# Mutating a nanobody against ribosomal protein uS8

The target was small ribosomal subunit protein uS8 from Synechocystis sp.

Target sequence: MASTDTISDMLTRIRNACAVRHSTTQVPTTKMTLSIAKVLKSEGFIEDYSETGEGINKMLVLTLKYKGKTRQPLINTLQRVSKPGLRVYSPSKKIPRVLGGIGIAIVSTSHGIMTDREARRQGIGGEILCYIW

Starting nanobody, numbered sequentially along the chain: EVQLVESGGGLVQPGGSLTLSCAASGSTSGIFIMAWYRQAPGKKRELVAGIDYEGNALYMDSVKGRFTISRDNAKNSVYLQMNSLRAEDTAVYYCAAESLGGDYYVYWGQGTLVTVSS

Here is the predicted structure of the unmutated complex.
């Protein structure tokens, strides 16, 4: 199936893999999916990411994180915010503090993909891509 | 504008149960996340549980297994079923709604007191 929203596809693949406690999941590599993966790793939501394949067949392999003996996924919820047909933008002063800061918002800015905290620190706004908690 | 009205607080004995309710009114179509927070005397307000519009819930470790958050999207309401209550659960409980109906905003209720005491 051709995906018209690669971010939603990525989030769904991560969500599904976490539900069945898979150690990894793969998503098509794009500038956007790679940038989101970098944020997920730096914020501690995934263990690691790597690329496999070549050209248009590049896949991004995400190594998922679980905690405790129950192997609960570290990522509890992934929610798409801005979508085709209903884009959501925020000026720097109104960038979300998801659940009082327990979660993060991933923001697409003119300076790249970053967390809500980093966007506020730089004083720049952008498109709110997704929430994670 | 969104208004939140909590109810269901009161005095309960340790081990008892209580159900908190929060009804949202006004411009509710943009509400994305609803949550319960609590604030004990002399402490900072802390998250207890949150729920998105699809029903995915998050619980803090201190209440996991004892509290259940649920949501009725048709009534724009969120509920917190509190079981096996302990003295440390005594606090003012606040309902919060995070909205994306325009700019991101968080609306707060006035709070409802829960006292767990013998």
């Amino acid at each position: 199936m051709a995906s018209t929203d690669t971010i939603s596809d990525m989030l769904t693949r991560i969500r599904n893999a976490c539900a069945v406690r898979h150690s990894t999941t793969q998503v098509p590599t794009t500038k956007m999916t790679l940038s989101i993966a970098k944020v997920l790793k730096s914020e501690g939501f995934i263990e690691d990411y790597s690329e496999t394949g070549e050209g248009i067949n590049k896949m991004l392999v995400l190594t998922l994180k679980y905690k405790g003996k129950t192997r609960q996924p570290l990522i509890n919820t992934l929610q798409r915010v801005s979508k085709p047909g209903l884009r959501v933008y925020s000026p720097s002063k109104k960038i979300p503090r998801v659940l009082g800061g327990i979660g993060i918002a991933i923001v697409s800015t003119s300076h790249g993909i970053m967390t809500d905290r980093e966007a506020r620190r730089q004083g720049i706004g952008g498109e709110i891509l997704c929430y994670i908690w | 504008e969104v208004q939140l009205v909590e109810s269901g607080g009161g005095l309960v004995q340790p081990g008892g149960s209580l159900t908190l309710s929060c009804a949202a009114s006004g411009s509710t179509s943009g509400i994305f996340i609803m949550a319960w927070y609590r604030q004990a005397p002399g402490k900072k307000r802390e998250l207890v549980a949150g729920i998105d519009y699809e029903g995915n819930a998050l619980y803090m470790d201190s209440v996991k297994g004892r509290f259940t958050i649920s949501r009725d999207n048709a009534k724009n309401s969120v509920y917190l079923q509190m079981n096996s209550l302990r003295a440390e659960d005594t606090a003012v409980y606040y309902c919060a709604a995070e909205s994306l109906g325009g700019d991101y905003y968080v609306y707060w209720g006035q709070g409802t007191l829960v006292t767990v005491s013998s």

Every structure and outcome here was computed, and nothing was measured in a lab.

## The CDR1 and CDR3 contacts

The first step, isoleucine in place of Phe32 in the binder's CDR1, left predicted binding about the same. Phenylalanine had rested against target Val81 and Tyr131, whereas the smaller isoleucine kept only Tyr131. New contacts elsewhere, including a hydrogen bond from binder Asp52 to target Thr77, may have compensated. The starting design remained the parent sequence.

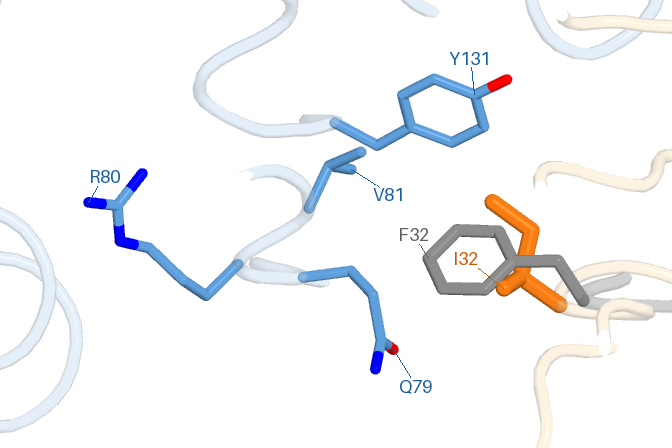
Isoleucine (new, orange) in place of Phe32 (old, gray), with target Gln79, Arg80, Val81 and Tyr131 in blue. Each close-up shows one of several predicted models, with close polar atoms joined by dashes; only those that persist from model to model count as bonds in the text.

With valine in place of Asp103 in CDR3, modelled binding was roughly unchanged. The aspartate had formed a salt bridge with target Lys94, which valine only grazed. Binder Tyr104 also traded its hydrogen bond to the target Arg97 backbone for packing against target Tyr131. The salt bridge therefore looked dispensable, but the mutation was not kept.

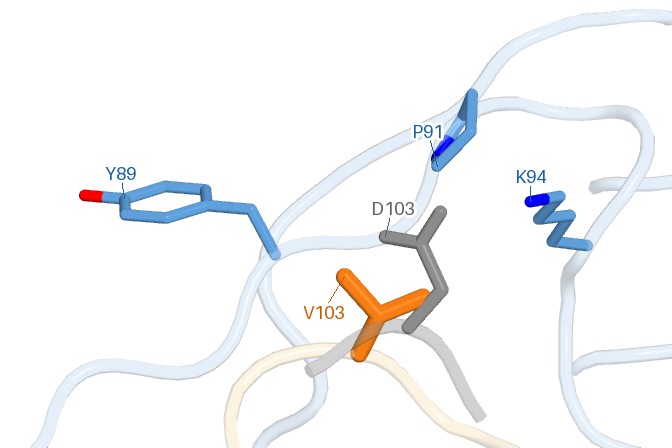
Valine in place of Asp103, with target Tyr89, Pro91 and Lys94.

Put simply, tyrosine in place of Leu100 in CDR3 was predicted to make the binder stick far more tightly. Leucine had leaned on target Tyr131, while tyrosine reached target Val81, Val88 and Ile128. A broad aromatic ring probably covered these hydrophobic strand residues better. Binder Asp52 and Glu98 also gained packing against target Tyr131 and Val98, respectively. This variant became the parent sequence.

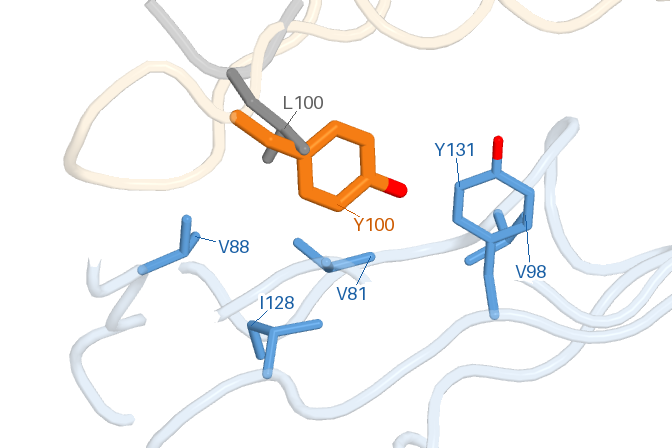
Tyrosine in place of Leu100, with target Val81, Val88, Val98, Ile128 and Tyr131.

The next step put tryptophan in place of Ile33 in CDR1, and the computed hold became far looser. Isoleucine had fitted against target Leu99, Tyr131 and Trp133. With tryptophan, the binder could not be placed reliably, so there were no new contacts to inspect. The bulky indole may have overfilled an already snug site, and Ile33 stayed.

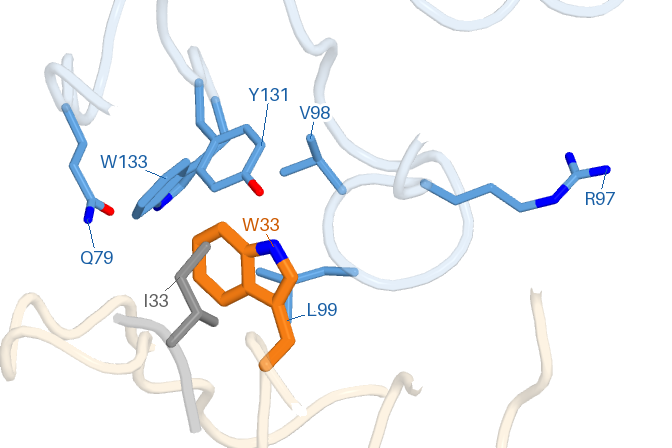
Tryptophan in place of Ile33, with target residues including Leu99, Tyr131 and Trp133.

When serine went in place of Gly101 in CDR3, binding was predicted to weaken. Neither residue touched the target consistently, and the one added contact, between binder Tyr100 and target Pro96, did not explain the decline. The loop may have needed backbone angles that come more easily to glycine, which was retained.

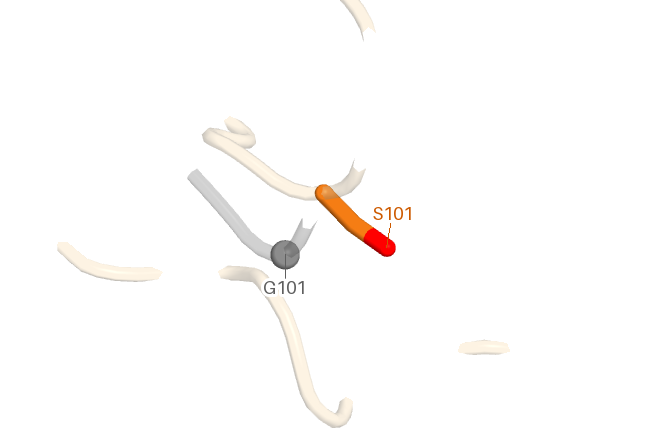
Serine in place of Gly101, with no target residue near enough to draw.

## CDR2 and the middle of CDR3

Introduced into CDR2, leucine in place of Ala57 gave a much lower predicted affinity. Alanine had only brushed target Asn76 and Trp133, and the leucine variant had no dependable binding arrangement. A larger greasy side chain may have disturbed this edge of the interface, though no contacts were available to confirm that. The mutation was dropped.

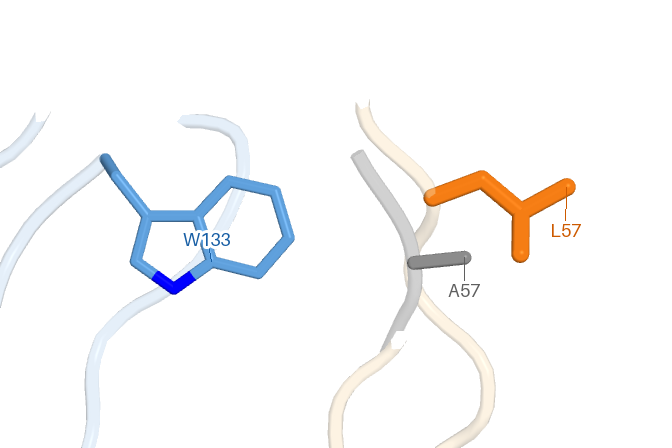
Leucine in place of Ala57, with target Trp133.

Glutamate in place of Asp103 in CDR3 was a predicted improvement on the parent sequence. In this background, aspartate had just skimmed target Tyr89. Glutamate, one methylene longer with the same charge, lightly touched target Val88, Tyr89, Pro91 and Lys94. The extra reach may have helped, although such faint contacts were a thin explanation. Glu103 was carried forward alongside Tyr100.

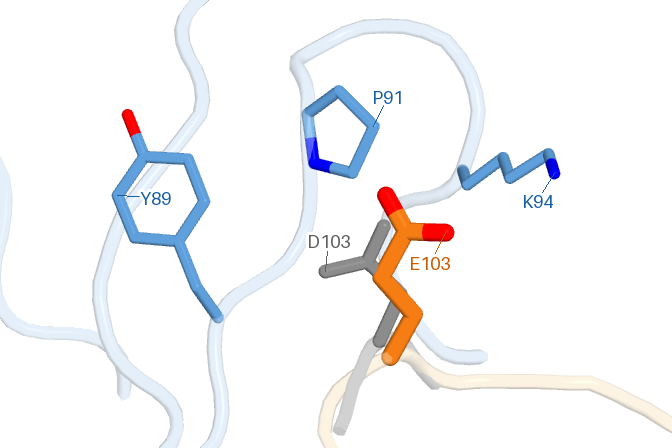
Glutamate in place of Asp103, with target Tyr89, Pro91 and Lys94.

For the variant with leucine in place of Asp52 in CDR2, modelled binding deteriorated sharply. Aspartate had hydrogen-bonded to target Tyr131 while lying against both that ring and target Trp133. No trustworthy complex emerged with leucine, whose side chain cannot accept a hydrogen bond. Despite its aromatic neighbours, the position appeared to need a compact polar group, and Asp52 was kept.

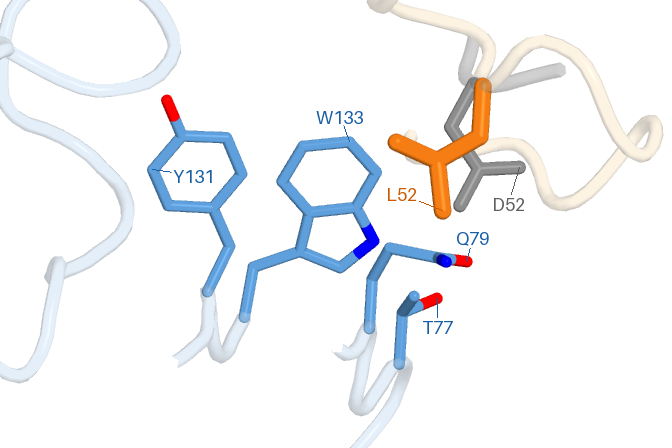
Leucine in place of Asp52, with target Thr77, Gln79, Tyr131 and Trp133.

Proline in place of Gly102 in CDR3 made the binder stick far less tightly in the prediction. Both residues formed a backbone-to-backbone hydrogen bond with target Tyr89, but contacts shifted elsewhere. Binder Asp52 switched its hydrogen bond from target Tyr131 to Gln79, binder Phe32 lost target Val81, and binder Leu47 lost target Ile102. The rigid proline may have reshaped the loop and tilted the binder. It was not kept.

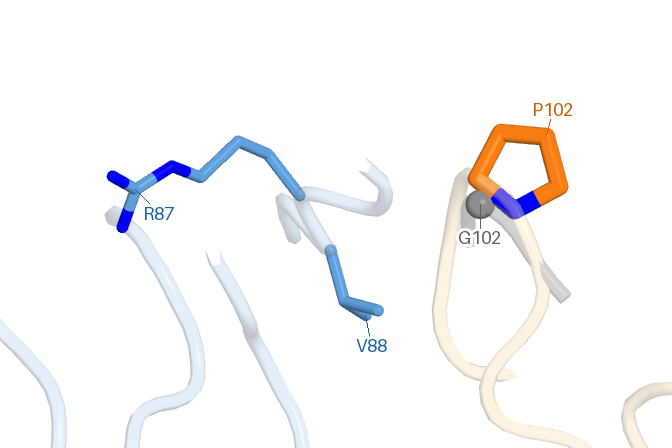
Proline in place of Gly102, with target Arg87 and Val88.

The next mutation was arginine in place of Tyr53 in CDR2, and the predicted hold was much looser. Tyrosine had made glancing contact with target Gln79, Arg80 and Tyr131, while arginine found no steady partner. Binder Phe32 lost target Val81, binder Ile33 lost target Trp133, and binder Asp52 lost its hydrogen bond to target Tyr131. A positive charge near target Arg80 may have unsettled this region, outweighing new packing by framework Tyr37. Tyr53 stayed.

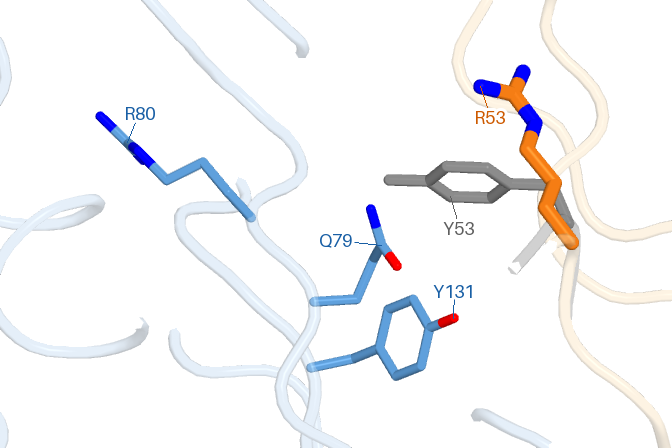
Arginine in place of Tyr53, with target Gln79, Arg80 and Tyr131.

## Around target Val81 and the CDR2 rim

When phenylalanine went in place of Tyr100 in CDR3, computed binding strengthened slightly. In the parent sequence at this step, tyrosine packed only against target Val81, whereas phenylalanine engaged target Val81, Val88, Ile128 and Tyr131. Removing the hydroxyl plausibly let the ring settle better into this mostly nonpolar patch. Phe100 joined Glu103 in the new parent sequence.

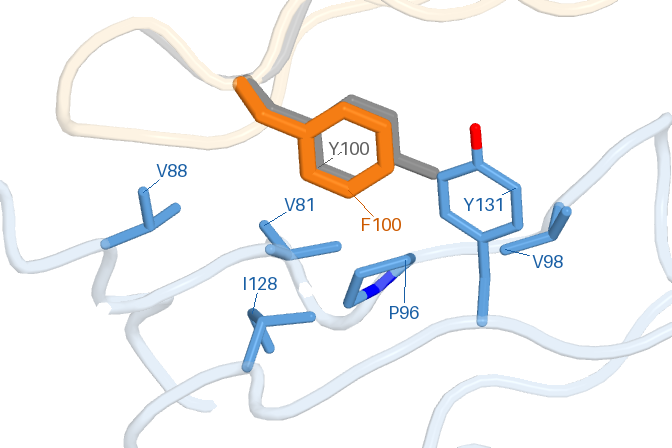
Phenylalanine in place of Tyr100, with target residues including Val81, Val88, Ile128 and Tyr131.

In CDR1, tyrosine in place of Phe32 gave an essentially unchanged predicted affinity. Both rings lay against target Val81 and Tyr131, so the hydroxyl seemed to add little. Binder Glu103 gained a salt bridge to target Lys94, while binder Phe100 lost its packing with target Ile128. The parent sequence kept Phe32.

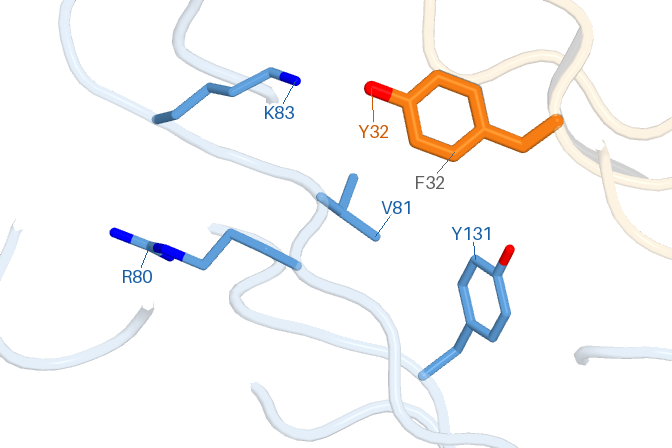
Tyrosine in place of Phe32, with target Arg80, Val81, Lys83 and Tyr131.

Asparagine in place of Ala57 in CDR2 brought no real predicted change from the parent sequence. Alanine's faint contacts with target Asn76 and Trp133 gave way to a backbone hydrogen bond with Trp133. Binder Tyr53 also packed against target Gln79, and binder Glu103 paired with target Lys94. Since asparagine is not much smaller than leucine, the earlier loss here may have reflected hydrophobicity or shape more than bulk. Ala57 was retained.

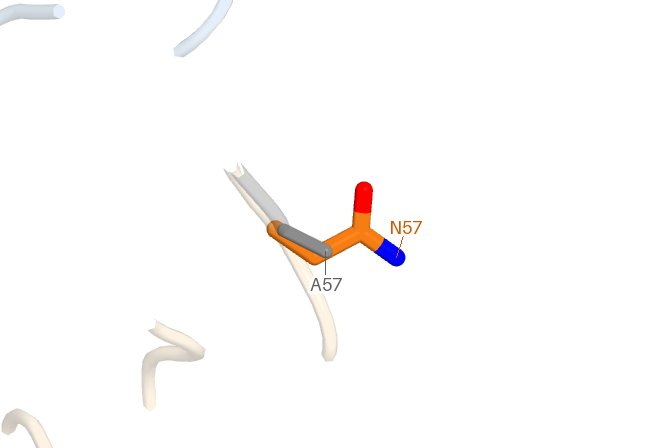
Asparagine in place of Ala57, with no target residue close enough to show.

With leucine in place of Phe100, restoring the original CDR3 residue, predicted binding fell steeply. Leucine still met target Val81 and Tyr131 but no longer packed against Val88 or Ile128. Binder Phe32 also lost target Val81, and binder Ile33 lost target Tyr131 and Trp133. The ring thus seemed both to cover its own patch and to help seat CDR1. A new salt bridge from binder Glu103 to target Lys94 did not make up the difference, and Phe100 stayed.

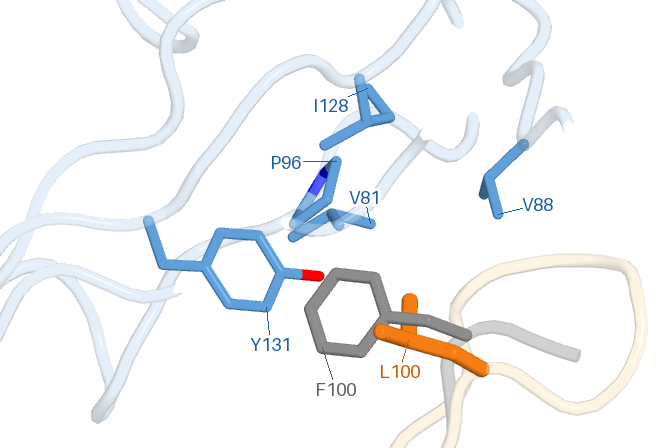
Leucine in place of Phe100, with target Val81, Val88, Pro96, Ile128 and Tyr131.

Histidine in place of Glu54 in CDR2 was predicted to leave the binder sticking much as before. Either side chain only grazed target Gln79, suggesting a peripheral position where the negative charge mattered little. The salt bridge between binder Glu103 and target Lys94 appeared again without evident benefit, and the mutation was not adopted.

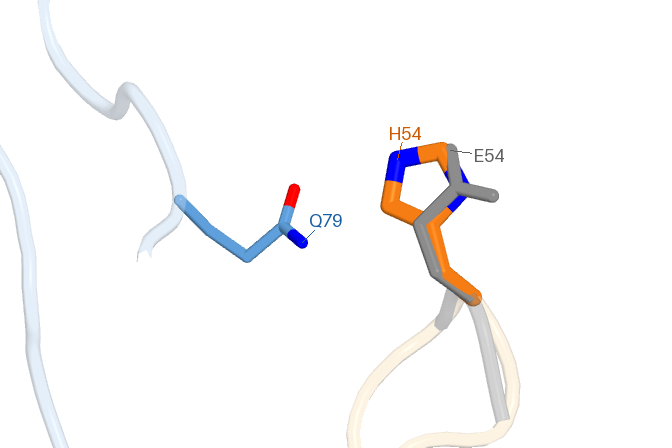
Histidine in place of Glu54, with target Gln79.

## The interface as a whole

The best design carried phenylalanine in place of Leu100 and glutamate in place of Asp103. Its interface was confidently modelled, and it was predicted to bind far better than the starting nanobody.

Final sequence: EVQLVESGGGLVQPGGSLTLSCAASGSTSGIFIMAWYRQAPGKKRELVAGIDYEGNALYMDSVKGRFTISRDNAKNSVYLQMNSLRAEDTAVYYCAAESFGGEYYVYWGQGTLVTVSS

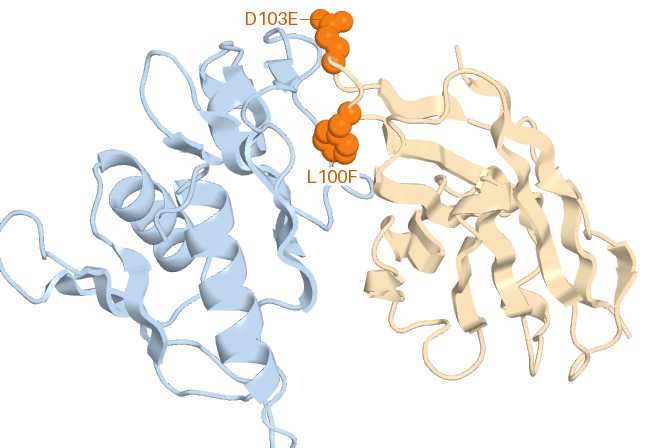
The whole final complex, with the target pale blue, the binder pale orange, and the changed side chains Phe100 and Glu103 as orange spheres.

Above all, the predictions favored an aromatic ring at binder position 100, against target Val81, Val88, Ile128 and Tyr131. Phenylalanine was slightly ahead of tyrosine, and leucine far behind. They also favored keeping the compact, hydrophobic Ile33 against target Leu99, Tyr131 and Trp133, Asp52 as a hydrogen-bond partner for target Tyr131, and Tyr53 beside target Gln79. Glutamate was preferred to aspartate at binder position 103, although a salt bridge to target Lys94 did not track with improvement.

Binder Leu47, Leu58 and Met60 added hydrophobic packing around target Ile102, while binder Tyr37, Glu98 and Tyr104 hydrogen-bonded to the backbone of the target loop from Arg97 to Gly100. None was mutated, so their importance remained untested.

Binder position 32 tolerated isoleucine or tyrosine, 54 tolerated histidine, and 57 tolerated asparagine. The predictions argued against tryptophan at 33, leucine at 52 or 57, arginine at 53, and trading the flexible CDR3 glycines for serine at 101 or proline at 102.